The target is a HigA family addiction module antidote protein.

Target sequence: MQSKSHSTTGKKSGAPKKLAPIHPGEILLEDYMKPLGLSAHRLGLDLHVPANRIAAIVRGERAITADTAMRLARYFSNTSAQFWLNGQVHYDLEVARDELTANIEREVHPRSVAS

Starting binder sequence: MSEDLEEEIERIFESLWRRAREKGAPPGRLEEVRAIFARLRYLVRKRPGKRSSFSADAAGAREVRRLLFQLKWFLDD

This is the structural model for those sequences.
Amino acid sequence: MQSKSHSTTGKKSGAPKKLAPIHPGEILLEDYMKPLGLSAHRLGLDLHVPANRIAAIVRGERAITADTAMRLARYFSNTSAQFWLNGQVHYDLEVARDELTANIEREVHPRSVAS
Amino acid sequence: MSEDLEEEIERIFESLWRRAREKGAPPGRLEEVRAIFARLRYLVRKRPGKRSSFSADAAGAREVRRLLFQLKWFLDD
């Protein structure tokens, strides 16, 4: 069992919106799978999920669900299901913020605001 | 100047480590935090010319961003 999982967190500055938000699948690929030599096929076998699900997650095309997060946390025991879900929530909000903020702020007002 | 940045990373590590222990973080989480800081130290020491390398090393900057997000995700856990 690998007890020395790599974990990375990147922060980009200087270029507004030009960089894509970081999907937790990128964290899974770059900081967990690659350092340990794990393919999507191998990881899918070990997690008992289809390999194409892992492949889609690492490409940022599929969300990490609670089920997958729990399996990842069991397999990479230095992480938790909450860790993986925190990453997914952050990504979802970053994408939504870039696309939806102006419309939401126009249509929805804070409750009890006296302005 | 560059040695001051490495010292600042160590101060940040010790502060986060102490807080995580006080909150009762499990040993596996603490080990992962230590690994993240080891990677951050490596990336900072490896960078040539601290000012020019910021703008020229987009892959390195993205890796640092991934490391910082993982710290946040661990500490919000």

All structures and effects on binding reported here came from computation, not experiment.

## Trial 1

Four edits went into the binder's third helix: alanine 58 to leucine, alanine 61 to lysine, arginine 65 to leucine and leucine 68 to glutamine. The result was a large predicted loss against the starting design. Only Arg65 had made steady contact, with target Ile22. The variant could not be placed reliably on the target, leaving the cause unclear.

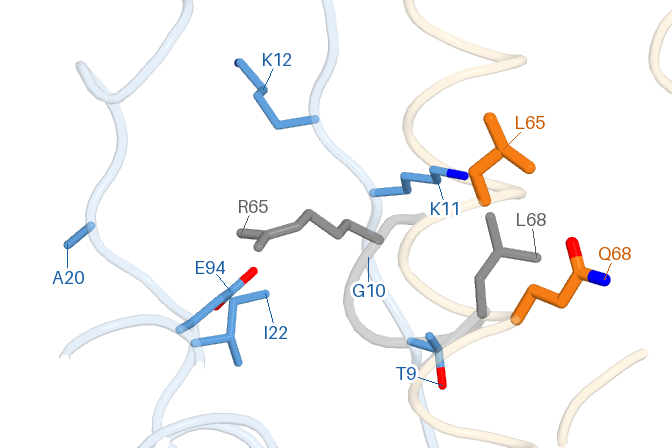
Arginine 65 to leucine and leucine 68 to glutamine, overlaid on the earlier pose near target Ala20, Ile22 and Glu94, with old side chains gray, new ones orange and target residues blue. Each close-up shows one of several predicted models, with close polar atoms joined by dashes; some don't hold up in repeat predictions, and the text doesn't count them.

## Trial 2

Changing glutamate 63 to leucine, phenylalanine 69 to leucine and glutamine 70 to phenylalanine made the binder far less likely to bind, by the model. Its pose became uncertain. Removing Glu63's charge near target Asp31 should have eased repulsion. However, leucine may have covered target Ile22 and His90 less well than Phe69, and phenylalanine could not make Gln70's hydrogen bonds to target Asp31 and Tyr32.

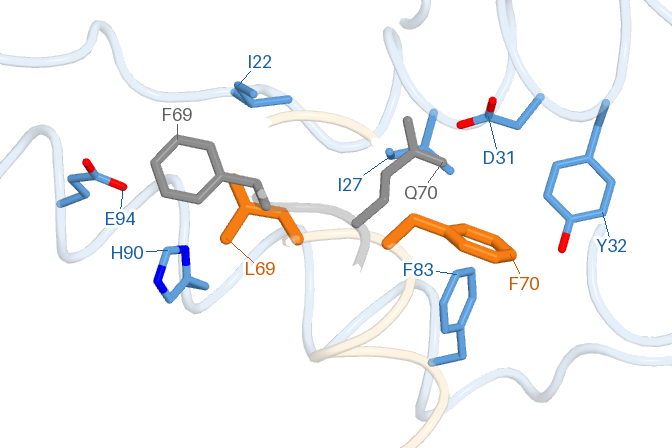
Glutamine 70 to phenylalanine and phenylalanine 69 to leucine, with target Ile22, Ile27, Asp31, Tyr32 and Phe83.

## Trial 3

Arginine 65 to valine, arginine 66 to leucine, leucine 67 to glutamate and phenylalanine 69 to glutamine were together predicted to be very damaging. No dependable pose emerged. Arg66 had formed a salt bridge with target Asp31 and lain against Glu26, Ile27 and Glu30. Losing its positive charge on this acidic patch plausibly contributed.

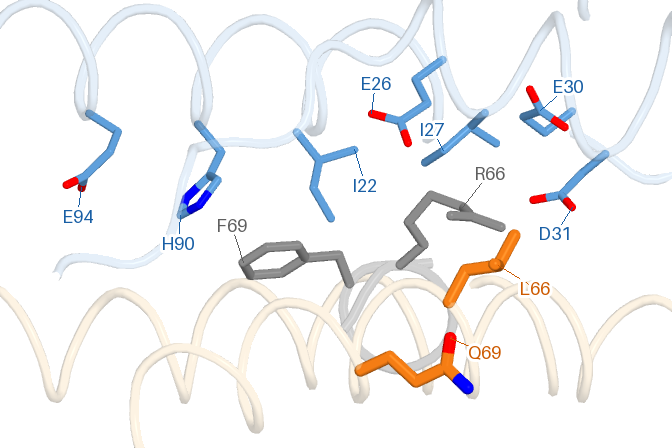
Arginine 66 to leucine and phenylalanine 69 to glutamine, with target Ile22, Glu26, Glu30 and Asp31.

## Trial 4

Leucine 67 to asparagine, leucine 68 to phenylalanine and leucine 71 to isoleucine gave a predicted loss, with the binder's placement in doubt. None of these leucines had steadily touched the target, so contacts did not explain it. They may have supported the third helix within the binder's fold.

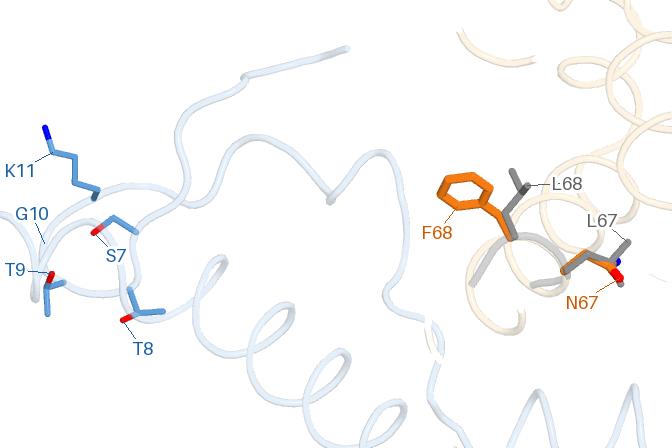
Leucine 67 to asparagine and leucine 68 to phenylalanine, with target Ser7 through Lys11.

## Trial 5

This trial combined glutamate 32 to aspartate, arginine 66 to tyrosine and leucine 68 to valine. The model rated it much less likely to bind and found no convincing pose. Glu32, on the binder's second helix, had hydrogen-bonded to target Tyr32, a reach that shorter aspartate might not manage. Tyrosine also lacked the charge for Arg66's salt bridge.

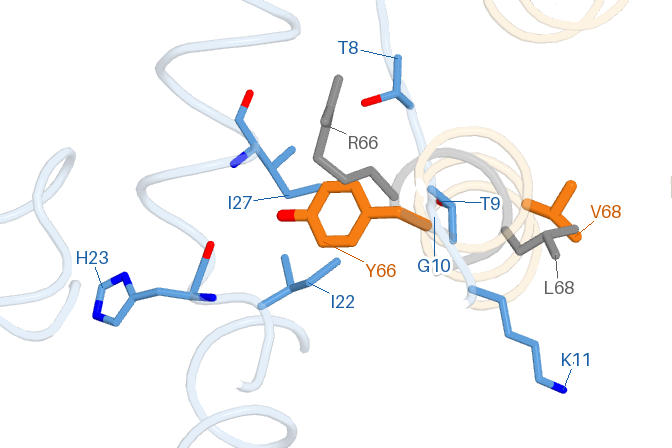
Arginine 66 to tyrosine and leucine 68 to valine, overlaid on the earlier pose near target Ile22, His23 and Ile27.

## Trial 6

Valine 64 to isoleucine, arginine 65 to glutamine and glutamine 70 to methionine produced a predicted gain and were carried forward. Met70 gave up glutamine's hydrogen bonds but nestled against the same target residues: Ile27, Asp31, Tyr32 and Phe83. A flexible, nonpolar chain probably suited this largely hydrophobic site.

Gln65 touched target Leu19 as well as Ile22, while Ile64 stayed off the interface. The pose shifted, and binder Arg62 gained a hydrogen bond to the backbone of target Pro21. No single edit could be credited.

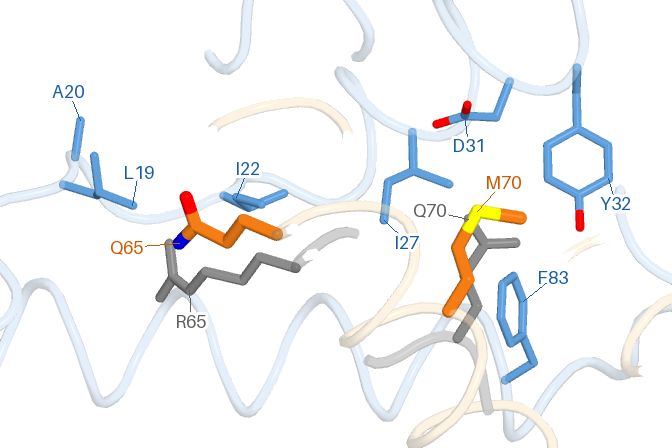
Glutamine 70 to methionine and arginine 65 to glutamine, with target Leu19, Ile22, Ile27, Tyr32 and Phe83.

## Trial 7

Arginine 29 to tryptophan, arginine 62 to leucine, phenylalanine 69 to alanine and aspartate 77 to asparagine brought a steep predicted loss against the best design so far. The pose was unresolved. Arg62 had hydrogen-bonded to the backbone of target Ala20 and Pro21 and formed a salt bridge with Glu26, none of which leucine's side chain could do. Alanine also removed the ring resting on target Ile22.

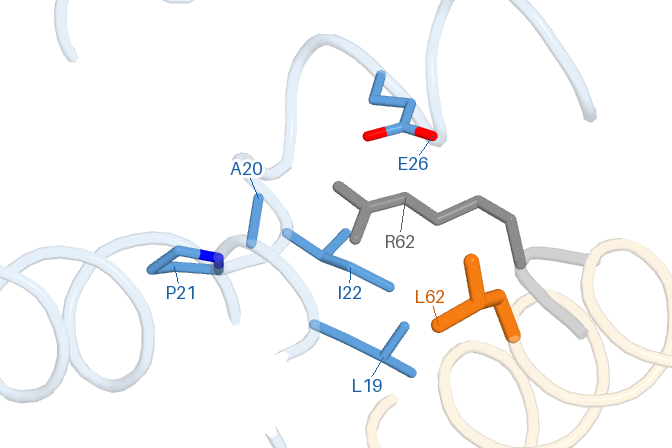
Arginine 62 to leucine, overlaid on the earlier pose near target Ala20, Pro21, Ile22 and Glu26.

## Trial 8

The edits were glutamate 32 to glutamine, arginine 62 to lysine, arginine 66 to lysine and aspartate 76 to alanine. They were predicted to be highly damaging, and no trustworthy pose remained. The lysines preserved positive charge, so arginine's longer reach and broad hydrogen-bonding tip may have mattered. Alternatively, Glu32's hydrogen bonds to target Tyr32 and Asn78 may have suffered.

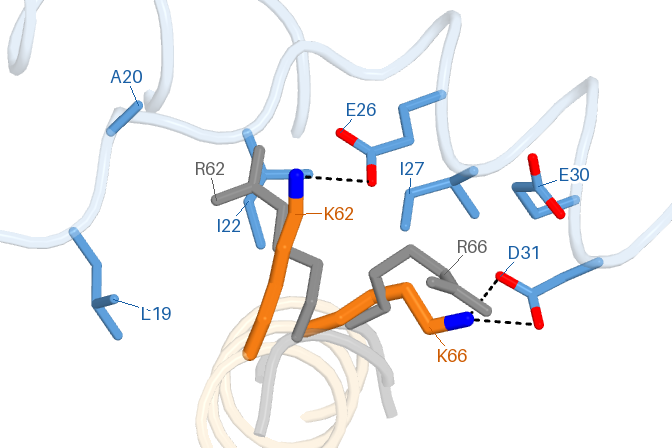
Arginines 62 and 66 to lysine, with target Ala20, Glu26, Glu30 and Asp31.

## Trial 9

With arginine 62 to aspartate and glutamine 65 to methionine, the binder was far less likely to bind, by the model. It could not be positioned with confidence. Aspartate would put a negative charge where arginine had paired with target Glu26, a likely source of repulsion. Methionine's effect beside target Leu19 and Ile22 could not be separated out.

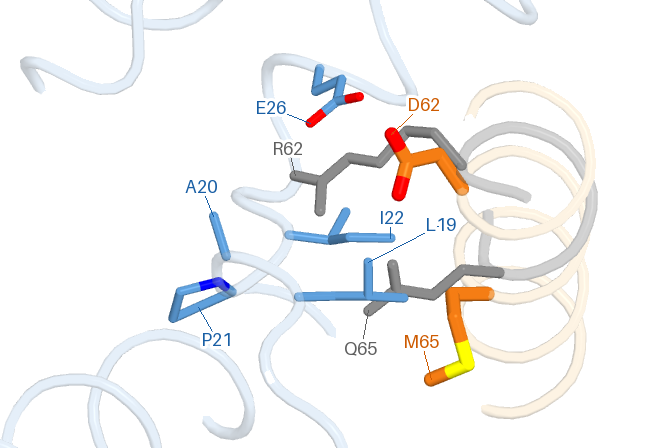
Arginine 62 to aspartate and glutamine 65 to methionine, overlaid on the earlier pose near target Leu19, Ile22 and Glu26.

## Trial 10

A pair of edits, glycine 28 to arginine and arginine 66 to valine, led to a large predicted loss and an unreliable pose. Gly28 had only grazed target Asn78, though arginine might have crowded it. Short, neutral valine could not replace Arg66's salt bridge to target Asp31 and was unlikely to span the surface from Ile22 to Glu30.

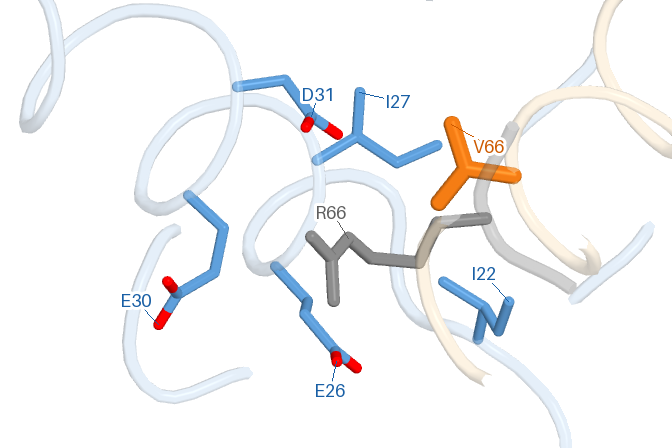
Arginine 66 to valine, with target Ile22, Glu26, Ile27, Glu30 and Asp31.

## Trial 11

Arginine 66 to methionine and tryptophan 73 to glutamate were predicted to be severely damaging. The binding arrangement was left uncertain. Methionine kept much of arginine's length but none of its charge. Trp73 had lain against target Pro24, Ile27, Phe83, Asn86 and Gly87, a largely nonpolar surface where a carboxylate would probably be costly to bury.

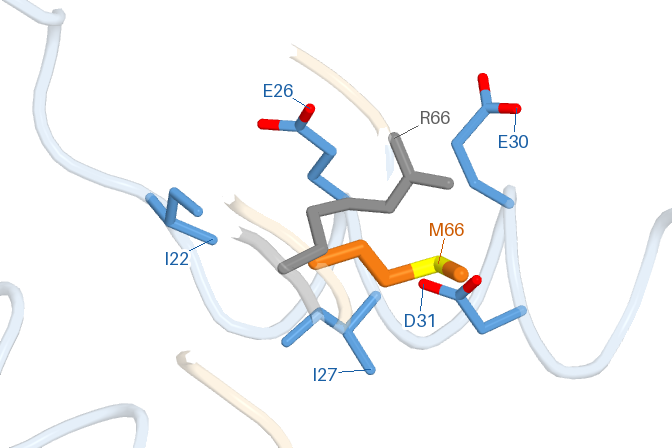
Arginine 66 to methionine, overlaid on the earlier pose near target Glu26, Ile27, Glu30 and Asp31.

## Trial 12

Arginine 29 to glutamine and phenylalanine 69 to tyrosine made the binder more likely to bind, by the model, and both joined the best design so far. Gln29 brushed the target's Asn78 to Ser80 loop as lightly as arginine had. Tyr69 kept the ring against target Ile22 and added a hydrogen bond to Glu94. That bond may have helped, although neither edit was tried alone.

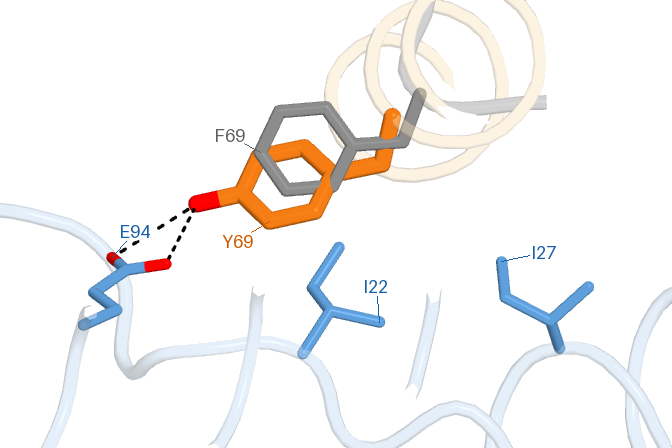
Phenylalanine 69 to tyrosine, with target Ile22, Ile27 and Glu94.

## Trial 13

Glutamate 32 to histidine, arginine 62 to isoleucine, tryptophan 73 to tyrosine and aspartate 76 to glutamine gave a large predicted loss. Ile62 only skimmed target Ile22 and Glu26, without arginine's salt bridge or its hydrogen bond to the Ala20 backbone. This seemed the likeliest cause, since His32 still hydrogen-bonded to target Tyr32 and Tyr73 kept most of tryptophan's contacts.

Tyr73 also gained a hydrogen bond to target His90 as position 76 lost one. Binder Tyr69 touched His90 but lost its bond to target Glu94.

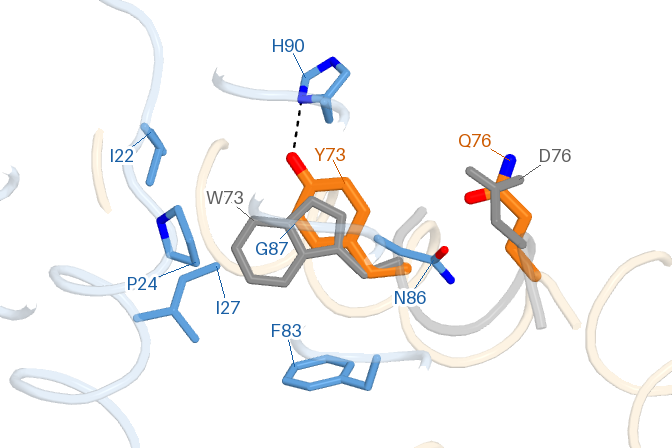
Tryptophan 73 to tyrosine and aspartate 76 to glutamine, with target Ile27, Phe83, Asn86 and His90.

## Trial 14

Glycine 28 to alanine, alanine 35 to arginine, phenylalanine 37 to tyrosine and tryptophan 73 to phenylalanine were predicted to be advantageous, and all were kept. On the binder's second helix, Ala28 settled against target Asn78, while Gln29 now touched Asn78 and Thr79 and hydrogen-bonded to the Thr79 backbone. Arg35 and Tyr37 made no lasting target contact.

Phe73 lost touch with target Pro24 but retained Ile27, Phe83, Asn86, Gly87 and His90, so a smaller ring apparently sufficed. Binder Asp76 lost its hydrogen bond to target His90. The closer fit at the loop may have explained the gain, but no edit was isolated.

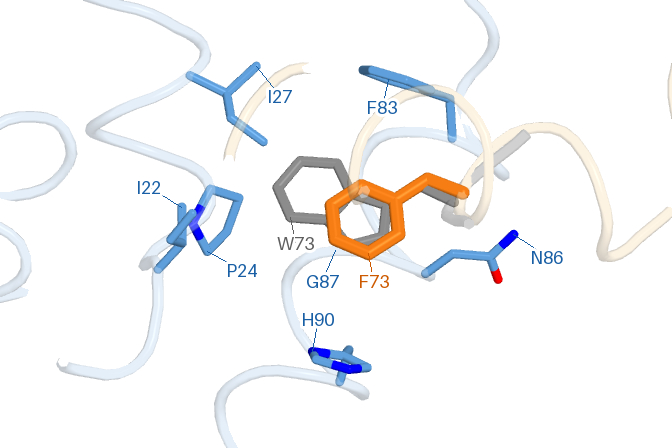
Tryptophan 73 to phenylalanine, with target Pro24, Ile27, Phe83, Asn86 and His90.

## Trial 15

Serine 15 to alanine and aspartate 77 to glutamate were predicted to be tolerated, with essentially no change, and were not carried forward. Position 15, on the binder's first helix, stayed off the interface. The longer Glu77, at the binder's tail, reached target Gln82, but this peripheral contact seemed to add little.

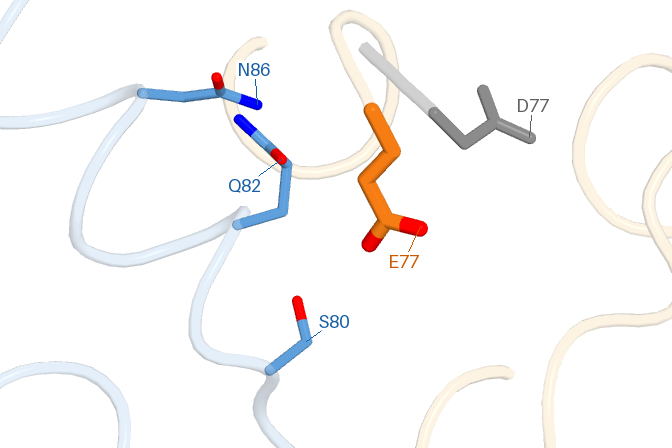
Aspartate 77 to glutamate, with target Ser80, Gln82 and Asn86.

## Trial 16

Glutamate 32 to tyrosine, arginine 62 to tryptophan, arginine 66 to tyrosine and methionine 70 to lysine left the binder much less likely to bind, by the model. No credible pose was found. The aromatic rings could not form the arginines' salt bridges with target Glu26 and Asp31. Lysine also brought a charge to Met70's site beside target Ile27 and Phe83.

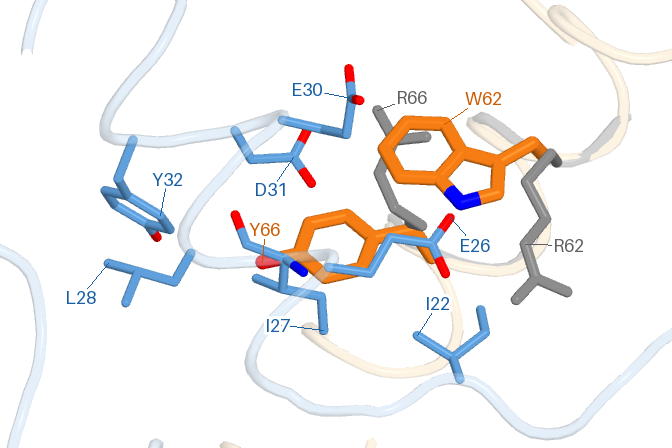
Arginine 66 to tyrosine and arginine 62 to tryptophan, overlaid on the earlier pose near target Ile22, Glu26, Glu30 and Asp31.

## Trial 17

Arginine 62 to methionine, arginine 66 to phenylalanine, methionine 70 to tyrosine and phenylalanine 74 to tryptophan caused a heavy predicted loss, with the pose in doubt. Both positive charges facing the target's acidic patch were removed. Bulkier side chains at 70 and 74 may also have crowded target Phe83, which both original residues had touched.

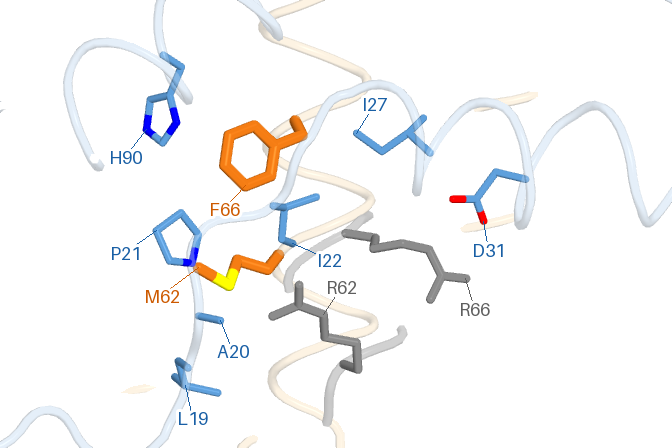
Arginine 66 to phenylalanine and arginine 62 to methionine, overlaid on the earlier pose near target Pro21, Ile22, Ile27 and Asp31.

## What the predictions favored

The best design overall came from trial 14 and included the edits of trials 6 and 12. By the model, it was far more likely to bind than the start, and its interface was confidently predicted.

Final binder sequence: MSEDLEEEIERIFESLWRRAREKGAPPAQLEEVRRIYARLRYLVRKRPGKRSSFSADAAGAREIQRLLYMLKFFLDD

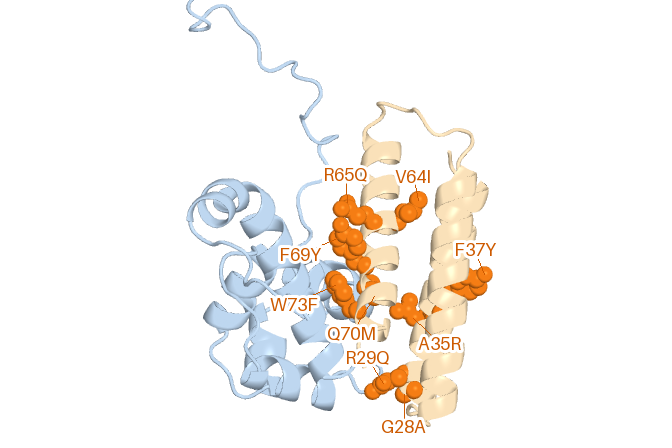
The final complex, with the target pale blue, the binder pale orange and side chains that differ from the start as orange spheres.

The predictions favored arginine at binder positions 62 and 66, pairing with target Glu26 and Asp31, with Arg62 also bonding to the Ala20 and Pro21 backbone. Every variant replacing either arginine, even with lysine, was a large predicted loss, though each carried other edits.

Beside them, the model favored flexible, nonpolar Met70 and aromatic Phe73 and Phe74 around target Phe83, with the first two also covering Ile27. Gln65 and Tyr69 covered target Ile22. Tyr69's bond to target Glu94 was absent from the final interface, suggesting that its ring was the more lasting feature. On the second helix, small Ala28 and hydrogen-bonding Gln29 and Glu32 engaged target Asn78, Thr79 and Tyr32.

With the same caution about combined edits, the predictions argued against charge at binder positions 70 and 73, a bulky ring at 70, losing the ring at 69, and disturbing Leu67 and Leu68.